Minibinder variants against a SpoIIAA-like protein from Nannocystis

The binder covered a mostly helical surface of the target, a SpoIIAA-like protein from Nannocystis. One helix there presented alanines among larger hydrophobic side chains, with arginines along its edge, and a neighbouring helix added leucine, serine and more positive charge.

Target sequence: MPFRYEELVTPRGRPYVRVHVSGDISLGDAEEYVTRFLGPYRGRHVLSVVASGTEYSAKARKHLLSMSDAGPHATVTTSALVRAAINLMTRFANTGKYRVFADEFEAMAWLDDQEA

The starting design was a helical minibinder of 94 residues: NMTLKDVFDEFLDKAEKIAKKNQVSKLDDLFDDFDKKSEEVFDKNKFLPYLEDFLEKFKKLLDKIKKKAPKIYKILKSDFDFLLSLYEVIIENN

The predicted pose of the binder on its target:
Amino acid sequence: MPFRYEELVTPRGRPYVRVHVSGDISLGDAEEYVTRFLGPYRGRHVLSVVASGTEYSAKARKHLLSMSDAGPHATVTTSALVRAAINLMTRFANTGKYRVFADEFEAMAWLDDQEA
Amino acid sequence: NMTLKDVFDEFLDKAEKIAKKNQVSKLDDLFDDFDKKSEEVFDKNKFLPYLEDFLEKFKKLLDKIKKKAPKIYKILKSDFDFLLSLYEVIIENN
Repeated sequence: MPFRYEELVTPRGRPYVRVHVSGDISLGDAEEYVTRFLGPYRGRHVLSVVASGTEYSAKARKHLLSMSDAGPHATVTTSALVRAAINLMTRFANTGKYRVFADEFEAMAWLDDQEA
Repeated sequence: NMTLKDVFDEFLDKAEKIAKKNQVSKLDDLFDDFDKKSEEVFDKNKFLPYLEDFLEKFKKLLDKIKKKAPKIYKILKSDFDFLLSLYEVIIENN
């Protein structure tokens, strides 16, 4: 199972979903993820923690990148180029609800400051 | 003044030099410098044509270094695949 979901509460008392991401991510896996966060978990604060060595198929990557109208979403990954690319996309699309971090403490601090 | 295109071109020039010398340890600084500079000079009106040019040149760089610097190739190829997917999403949504 490439996604392990936990329903938790931030230090300020905001409900959020922590997702541990690992393994090989298929299109079907990405579809399940999007379905959860545009359906039952819609509007939830999300902390996605991507394990080292996680691999995405091209179709899975595109499906996840196409997700919009979800609640505030922080992703933790060590890839600096991915962070730069998301920053550029955020500025191009003028959106403030998605951020990528190298450090889970920074991600949580940002996420806890976001309103639903 | 430096443009976003200049930042993209500089990244590729530096990446090629790092690859030719097989200097894996210098990749983090390259990426951090790219992140900082690209944010400073961001140009919304020119972003897509600059990104298209960047991706085309990036692919040529990957082809050039694949055999000579396979470890650096693997890292940069992963980053390239992500950028290409992002570009495709942007194109499809605009």

Each mutant was made from the best design so far, the current lead, and compared with it. All structures and outcomes here were computed, so they are plausible predictions that no measurement has verified.

Predicted binding with L86G improved. In the binder's fourth helix, L86 had rested against target L65, A85 and M89, whereas glycine only grazed L65 and M89. Binder F47 and L51 now reached target M89, although some packing on target L65, L81 and L88 was lost elsewhere. Glycine usually costs a helix stability, but removing bulk here may have let the neighbouring helix settle against the target. This mutant became the current lead.

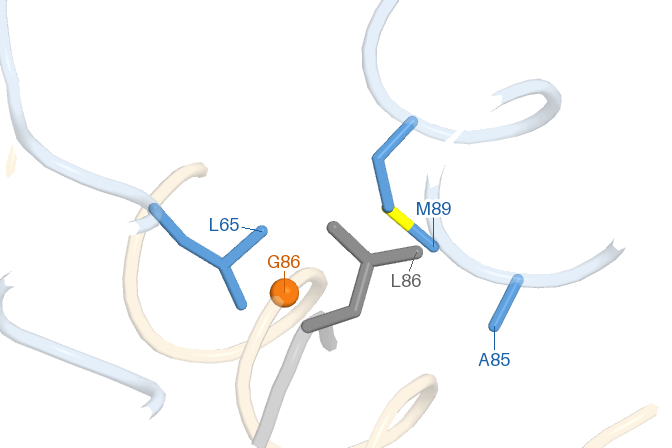
L86G beside target L65, A85 and M89, with the old side chain in gray, the new residue in orange and the target's residues in blue. The close-ups each come from a single predicted structure, whose polar contacts are dashed; the description keeps to bonds found in a majority of the models.

For F82I with E88D, the model expected binding to rise sharply. Binder F82 had touched target Y56, R61, V82 and I86; isoleucine kept R61 and I86 and added A85. The shorter D88 gave up the salt bridge from E88 to target K62. Elsewhere, binder V89 gained target L65, and binder E39 switched its salt bridge from target R91 to R99. A compact side chain at 82 may have fitted better, but neither mutation was tested alone. Both were carried forward.

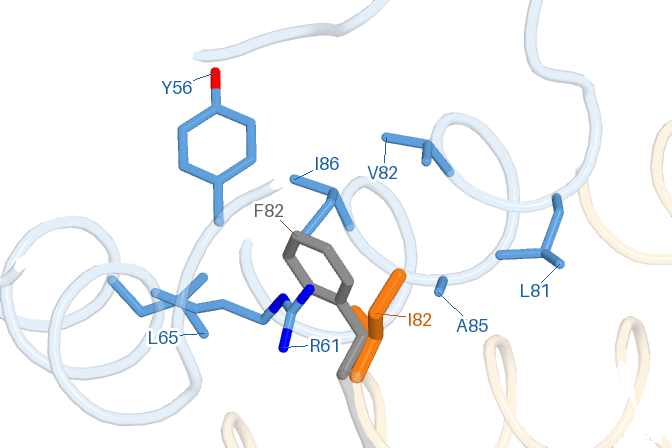
F82I among target Y56, R61, V82, A85 and I86.

With F31Y and G86M together, modelled binding suffered badly. Binder Y31 lay against target A80 and L81 as the phenylalanine had. M86 reached target L88 and M89, but binder I82 lost target I86 and binder V89 lost target S66. Renewed bulk at 86 may have pushed the fourth helix away, in keeping with the L86G result, though the tyrosine could also have contributed. Neither was kept.

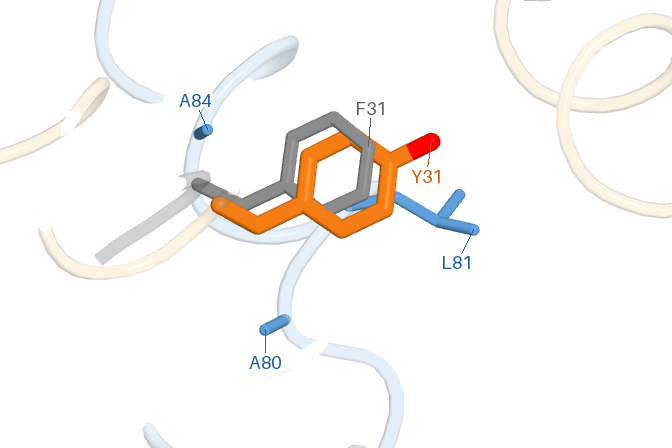
F31Y beside target A80, L81 and A84.

Binding with D79F was predicted to improve. Binder D79 had touched only target L81, while phenylalanine spread across L81, A84 and A85. Alanines leave room on a helix surface for a large partner, and covering this nonpolar patch with a ring probably suited it better than placing a charge beside it. D79F joined the current lead.

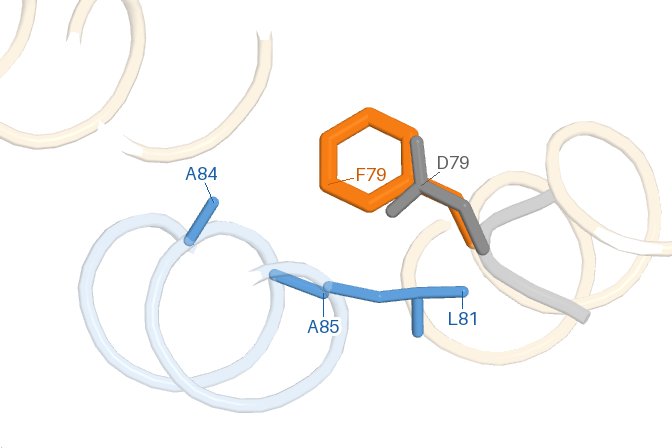
D79F with target L81, A84 and A85.

For L51I, the model expected binding to hold. Leucine and isoleucine at this position in the binder's third helix both met target M89, which suggested that the contact tolerated either branching pattern. The current lead retained L51.

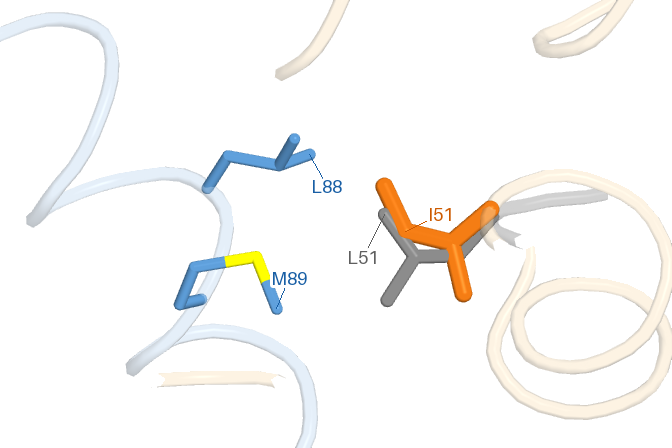
L51I near target L88 and M89.

As for D32E with F79M, predicted binding was essentially unaffected. Binder E32 preserved the salt bridge to target R83 and added contact with A80. M79 still covered target L81 and A85 but no longer reached A84. Methionine seemed a workable hydrophobic substitute for the ring, although opposing effects of the two mutations could have cancelled. Neither was adopted.

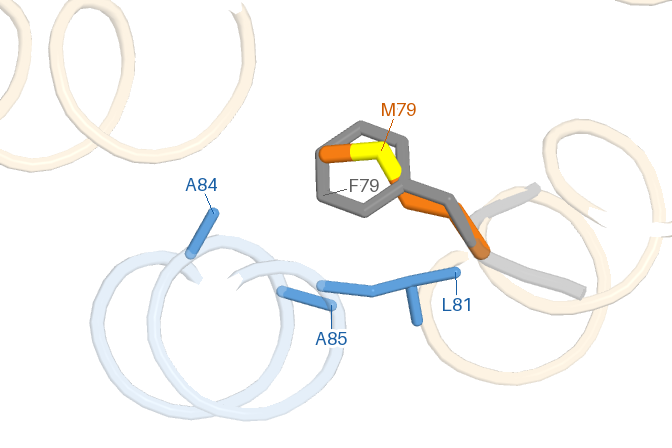
F79M with target L81, A84 and A85.

Computed binding with F47N held. Binder F47 had lain against target L88, M89 and F92, and asparagine kept only F92. Binder F42 also lost target L88, and binder K44 lost both its packing on target F92 and its hydrogen bond to that residue's backbone. New contacts may have compensated, since binder L4 and L51 reached target F92 and binder I90 reached target A93. The current lead stayed as it was.

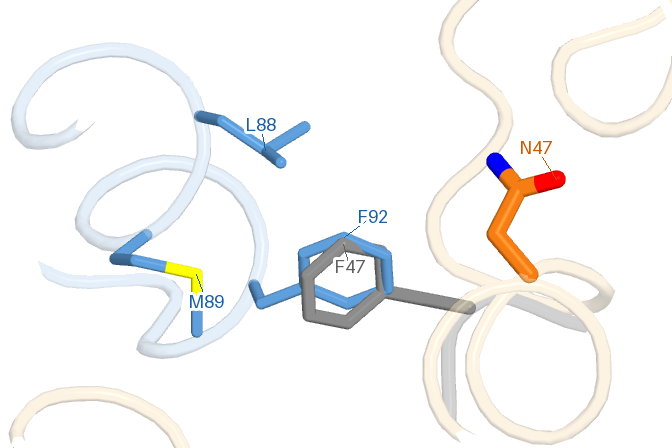
F47N beside target L88, M89 and F92.

For F34L with K44L, the model expected binding to fall steeply. Binder F34 had pressed on target L88, whereas leucine merely brushed A84, and binder F42 lost L88 too. L44 stayed against target F92 but could not make lysine's hydrogen bond. That bond had vanished without penalty in F47N, so reduced cover of L88 by position 34 was a plausible cause, though the pair left the blame unresolved. Both mutations were dropped.

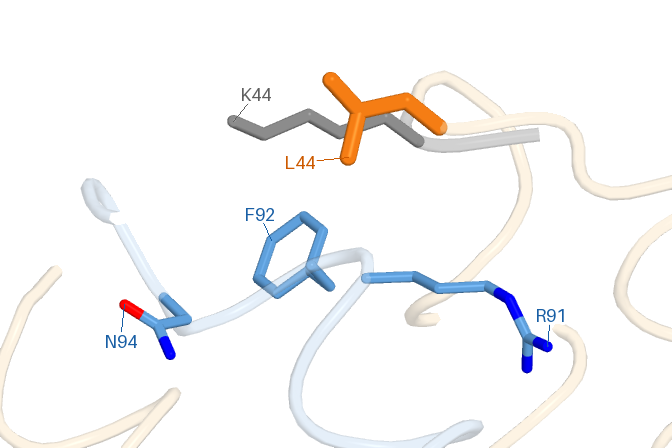
K44L near target R91, F92 and N94.

In the case of F47D, binding was about unchanged in the model. Like asparagine, aspartate kept target F92 and let go of L88 and M89, with the same losses at binder F42 and K44. Binder L4 and L51 again met target F92, and binder D88 touched target K62. Even a charge was tolerated at 47, perhaps because other residues shared the work of covering F92. F47 remained in the current lead.

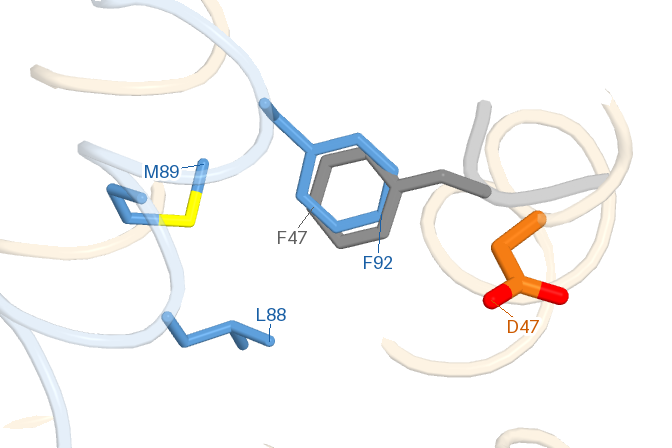
F47D beside target L88, M89 and F92.

Binding with D35E was predicted to hold. In the binder's second helix, D35 had touched target A84, hydrogen-bonded to N87 and formed a salt bridge with R91. Glutamate kept the A84 and N87 contacts and reached R83, but lost the bridge. Binder E39 paired with target R91 instead, which may have balanced the loss, and binder S78 gained target L81. The mutation was not carried forward.

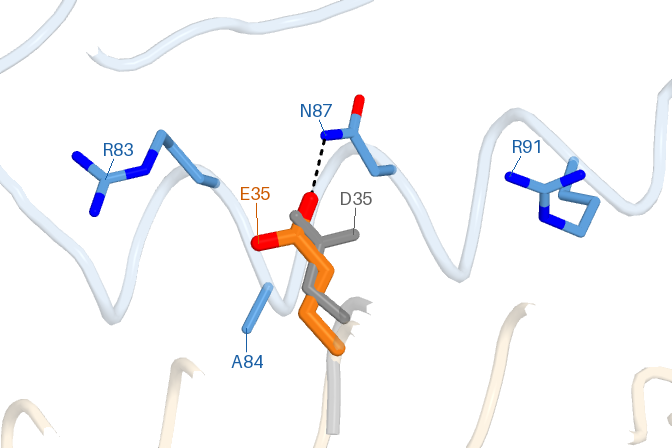
D35E among target R83, A84, N87 and R91.

For D35A with F42Q, the model expected binding to fall. Alanine kept target A84 but lost the polar links to N87 and R91. F42, in a binder loop, had covered target L88, R91 and F92, while glutamine only skimmed R91. Binder E39 and V41 gained backbone hydrogen bonds to target R91 and binder L4 reached F92, but the binder also lost E39's packing on R91, F47's on L88 and K44's hydrogen bond. Either the polar or the aromatic losses could have explained the decline, and the mutant was set aside.

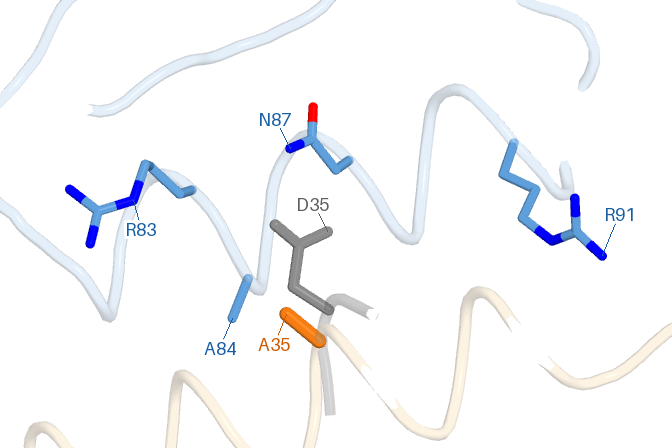
D35A among target R83, A84, N87 and R91.

With L83M, modelled binding was largely unaffected. Binder L83 had contacted target A85 and M89; methionine kept both and extended to L88, while binder S78 picked up target L81. The extra contact brought no clear benefit, possibly because L88 was already well covered. The current lead kept its leucine.

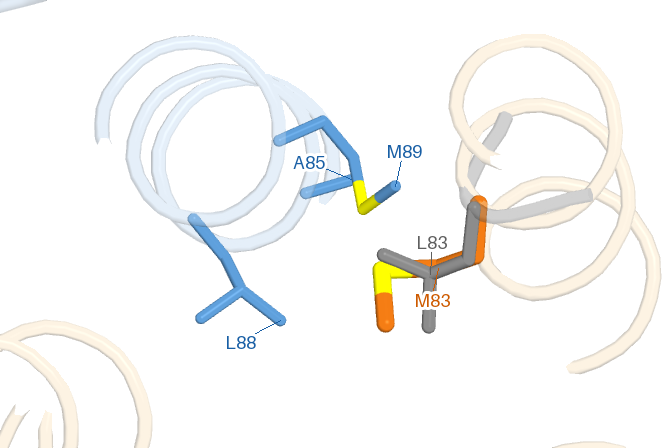
L83M with target A85, L88 and M89.

Predicted binding with E39W and K44M worsened greatly. Binder E39 had lain along target R91 and formed a salt bridge with R99, and binder K44 had engaged target F92. The model could not place this mutant on the target with confidence, so there were no new contacts to explain the result. Trading an acid for a bulky ring beside the arginines may have been costly, but its effect could not be separated from that of K44M. Neither was kept.

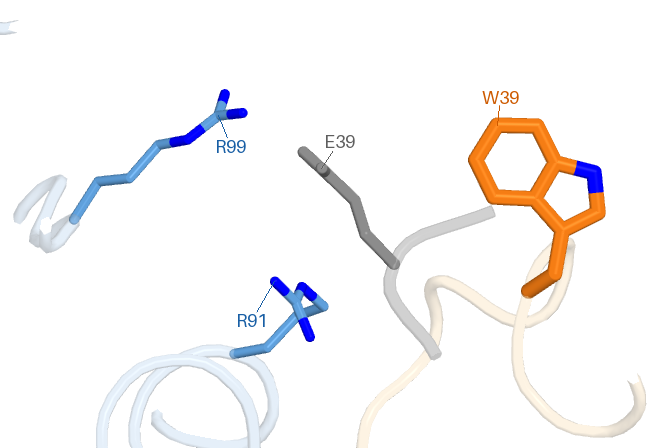
E39W laid onto the earlier design's pose, with target R91 and R99.

For K46P, the model expected binding to stay level. Neither lysine nor proline at this position in the binder's third helix made a lasting contact with the target. Proline can disturb a helix, and nearby binder K44 lost its hold on target F92, again suggesting that this contact was dispensable. The current lead was unchanged.

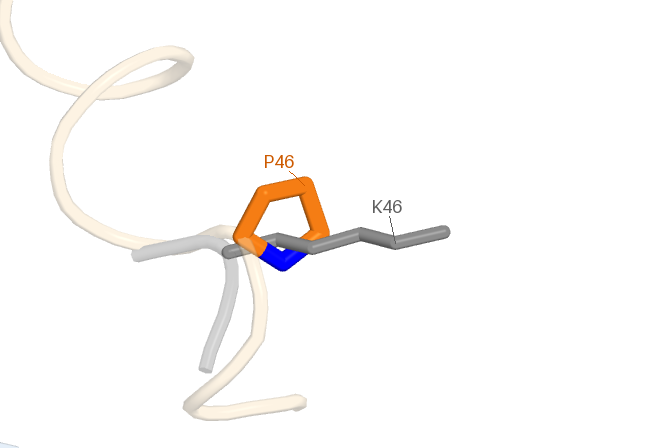
K46P in the binder, with no target residue close enough to be drawn.

As for D32F, computed binding was about the same. Binder D32 had formed a salt bridge with target R83, and phenylalanine made only glancing contact with A80 and R83. Salt bridges open to water often contribute little, which may have been true here. D32 was retained.

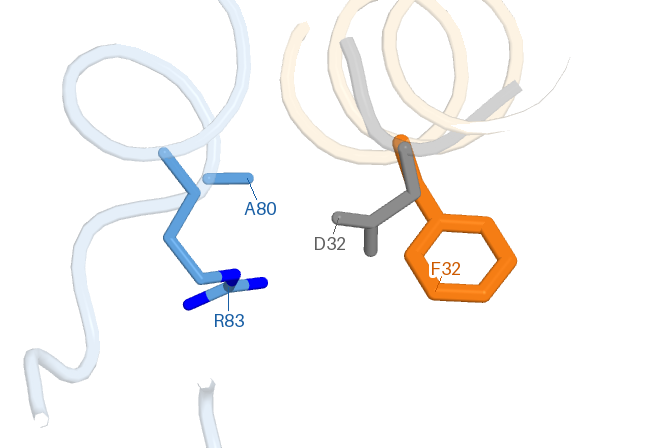
D32F near target A80 and R83.

Binding with V89E was predicted to worsen. Binder V89 had sat against target K62, L65 and S66, but glutamate kept only S66, and binder I82 lost target I86. No salt bridge from E89 to K62 appeared. The site seemed to prefer a nonpolar group against L65 and the carbon chain of K62, and the valine stayed.

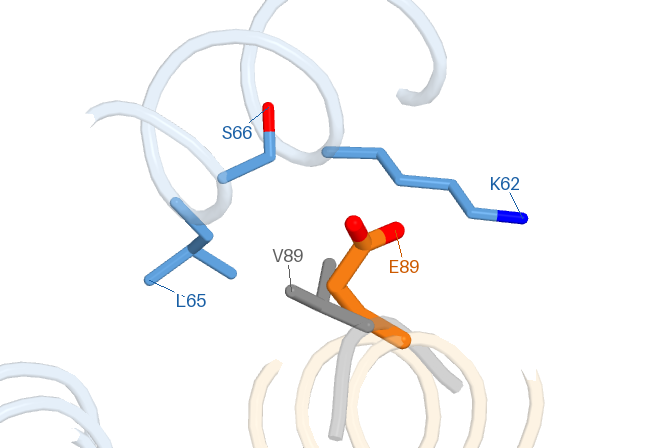
V89E beside target K62, L65 and S66.

The best design overall was the D79F mutant, which also carried F82I, L86G and E88D. Its predicted binding was far better than that of the start, and its interface was modelled with confidence.

Final sequence: NMTLKDVFDEFLDKAEKIAKKNQVSKLDDLFDDFDKKSEEVFDKNKFLPYLEDFLEKFKKLLDKIKKKAPKIYKILKSFFDILLSGYDVIIENN

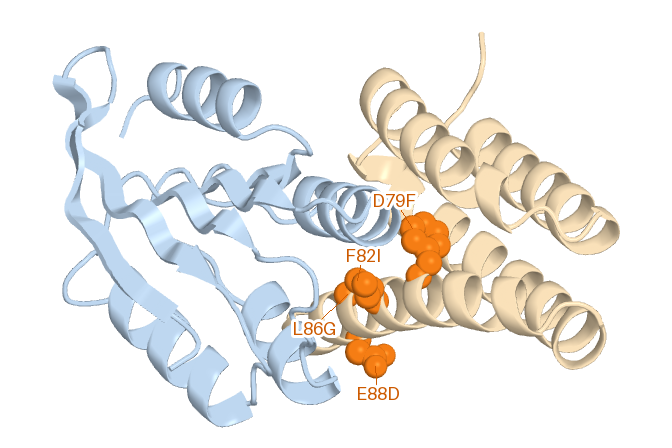
The whole final complex, with the target in pale blue, the binder in pale orange and the side chains that differ from the start as orange spheres.

The predictions favored a binder that laid close-fitting hydrophobic side chains along the target helix from A80 to F92. The clearest preferences, each from a single mutation, were phenylalanine over aspartate at binder 79, facing target L81, A84 and A85; glycine over leucine at binder 86, near target L65 and M89; and valine over glutamate at binder 89. Isoleucine at binder 82 was favored in combination with aspartate at 88. Binder F34 and F42 supplied aromatic cover for target L88, and binder D35 and E39 supplied acids for target R91 and R99, although the evidence for needing these came only from paired mutations.

Binder positions 32, 46, 47, 51 and 83 tolerated the substitutions tried, and 35 accepted a longer acid. The predictions argued against acids at binder 79 or 89, bulk at 86, and combinations that removed the rings at 34 or 42 or the acid at 39. Binder K44 also called for caution: its hydrogen bond appeared expendable, yet both paired mutants that replaced it were predicted to bind far worse.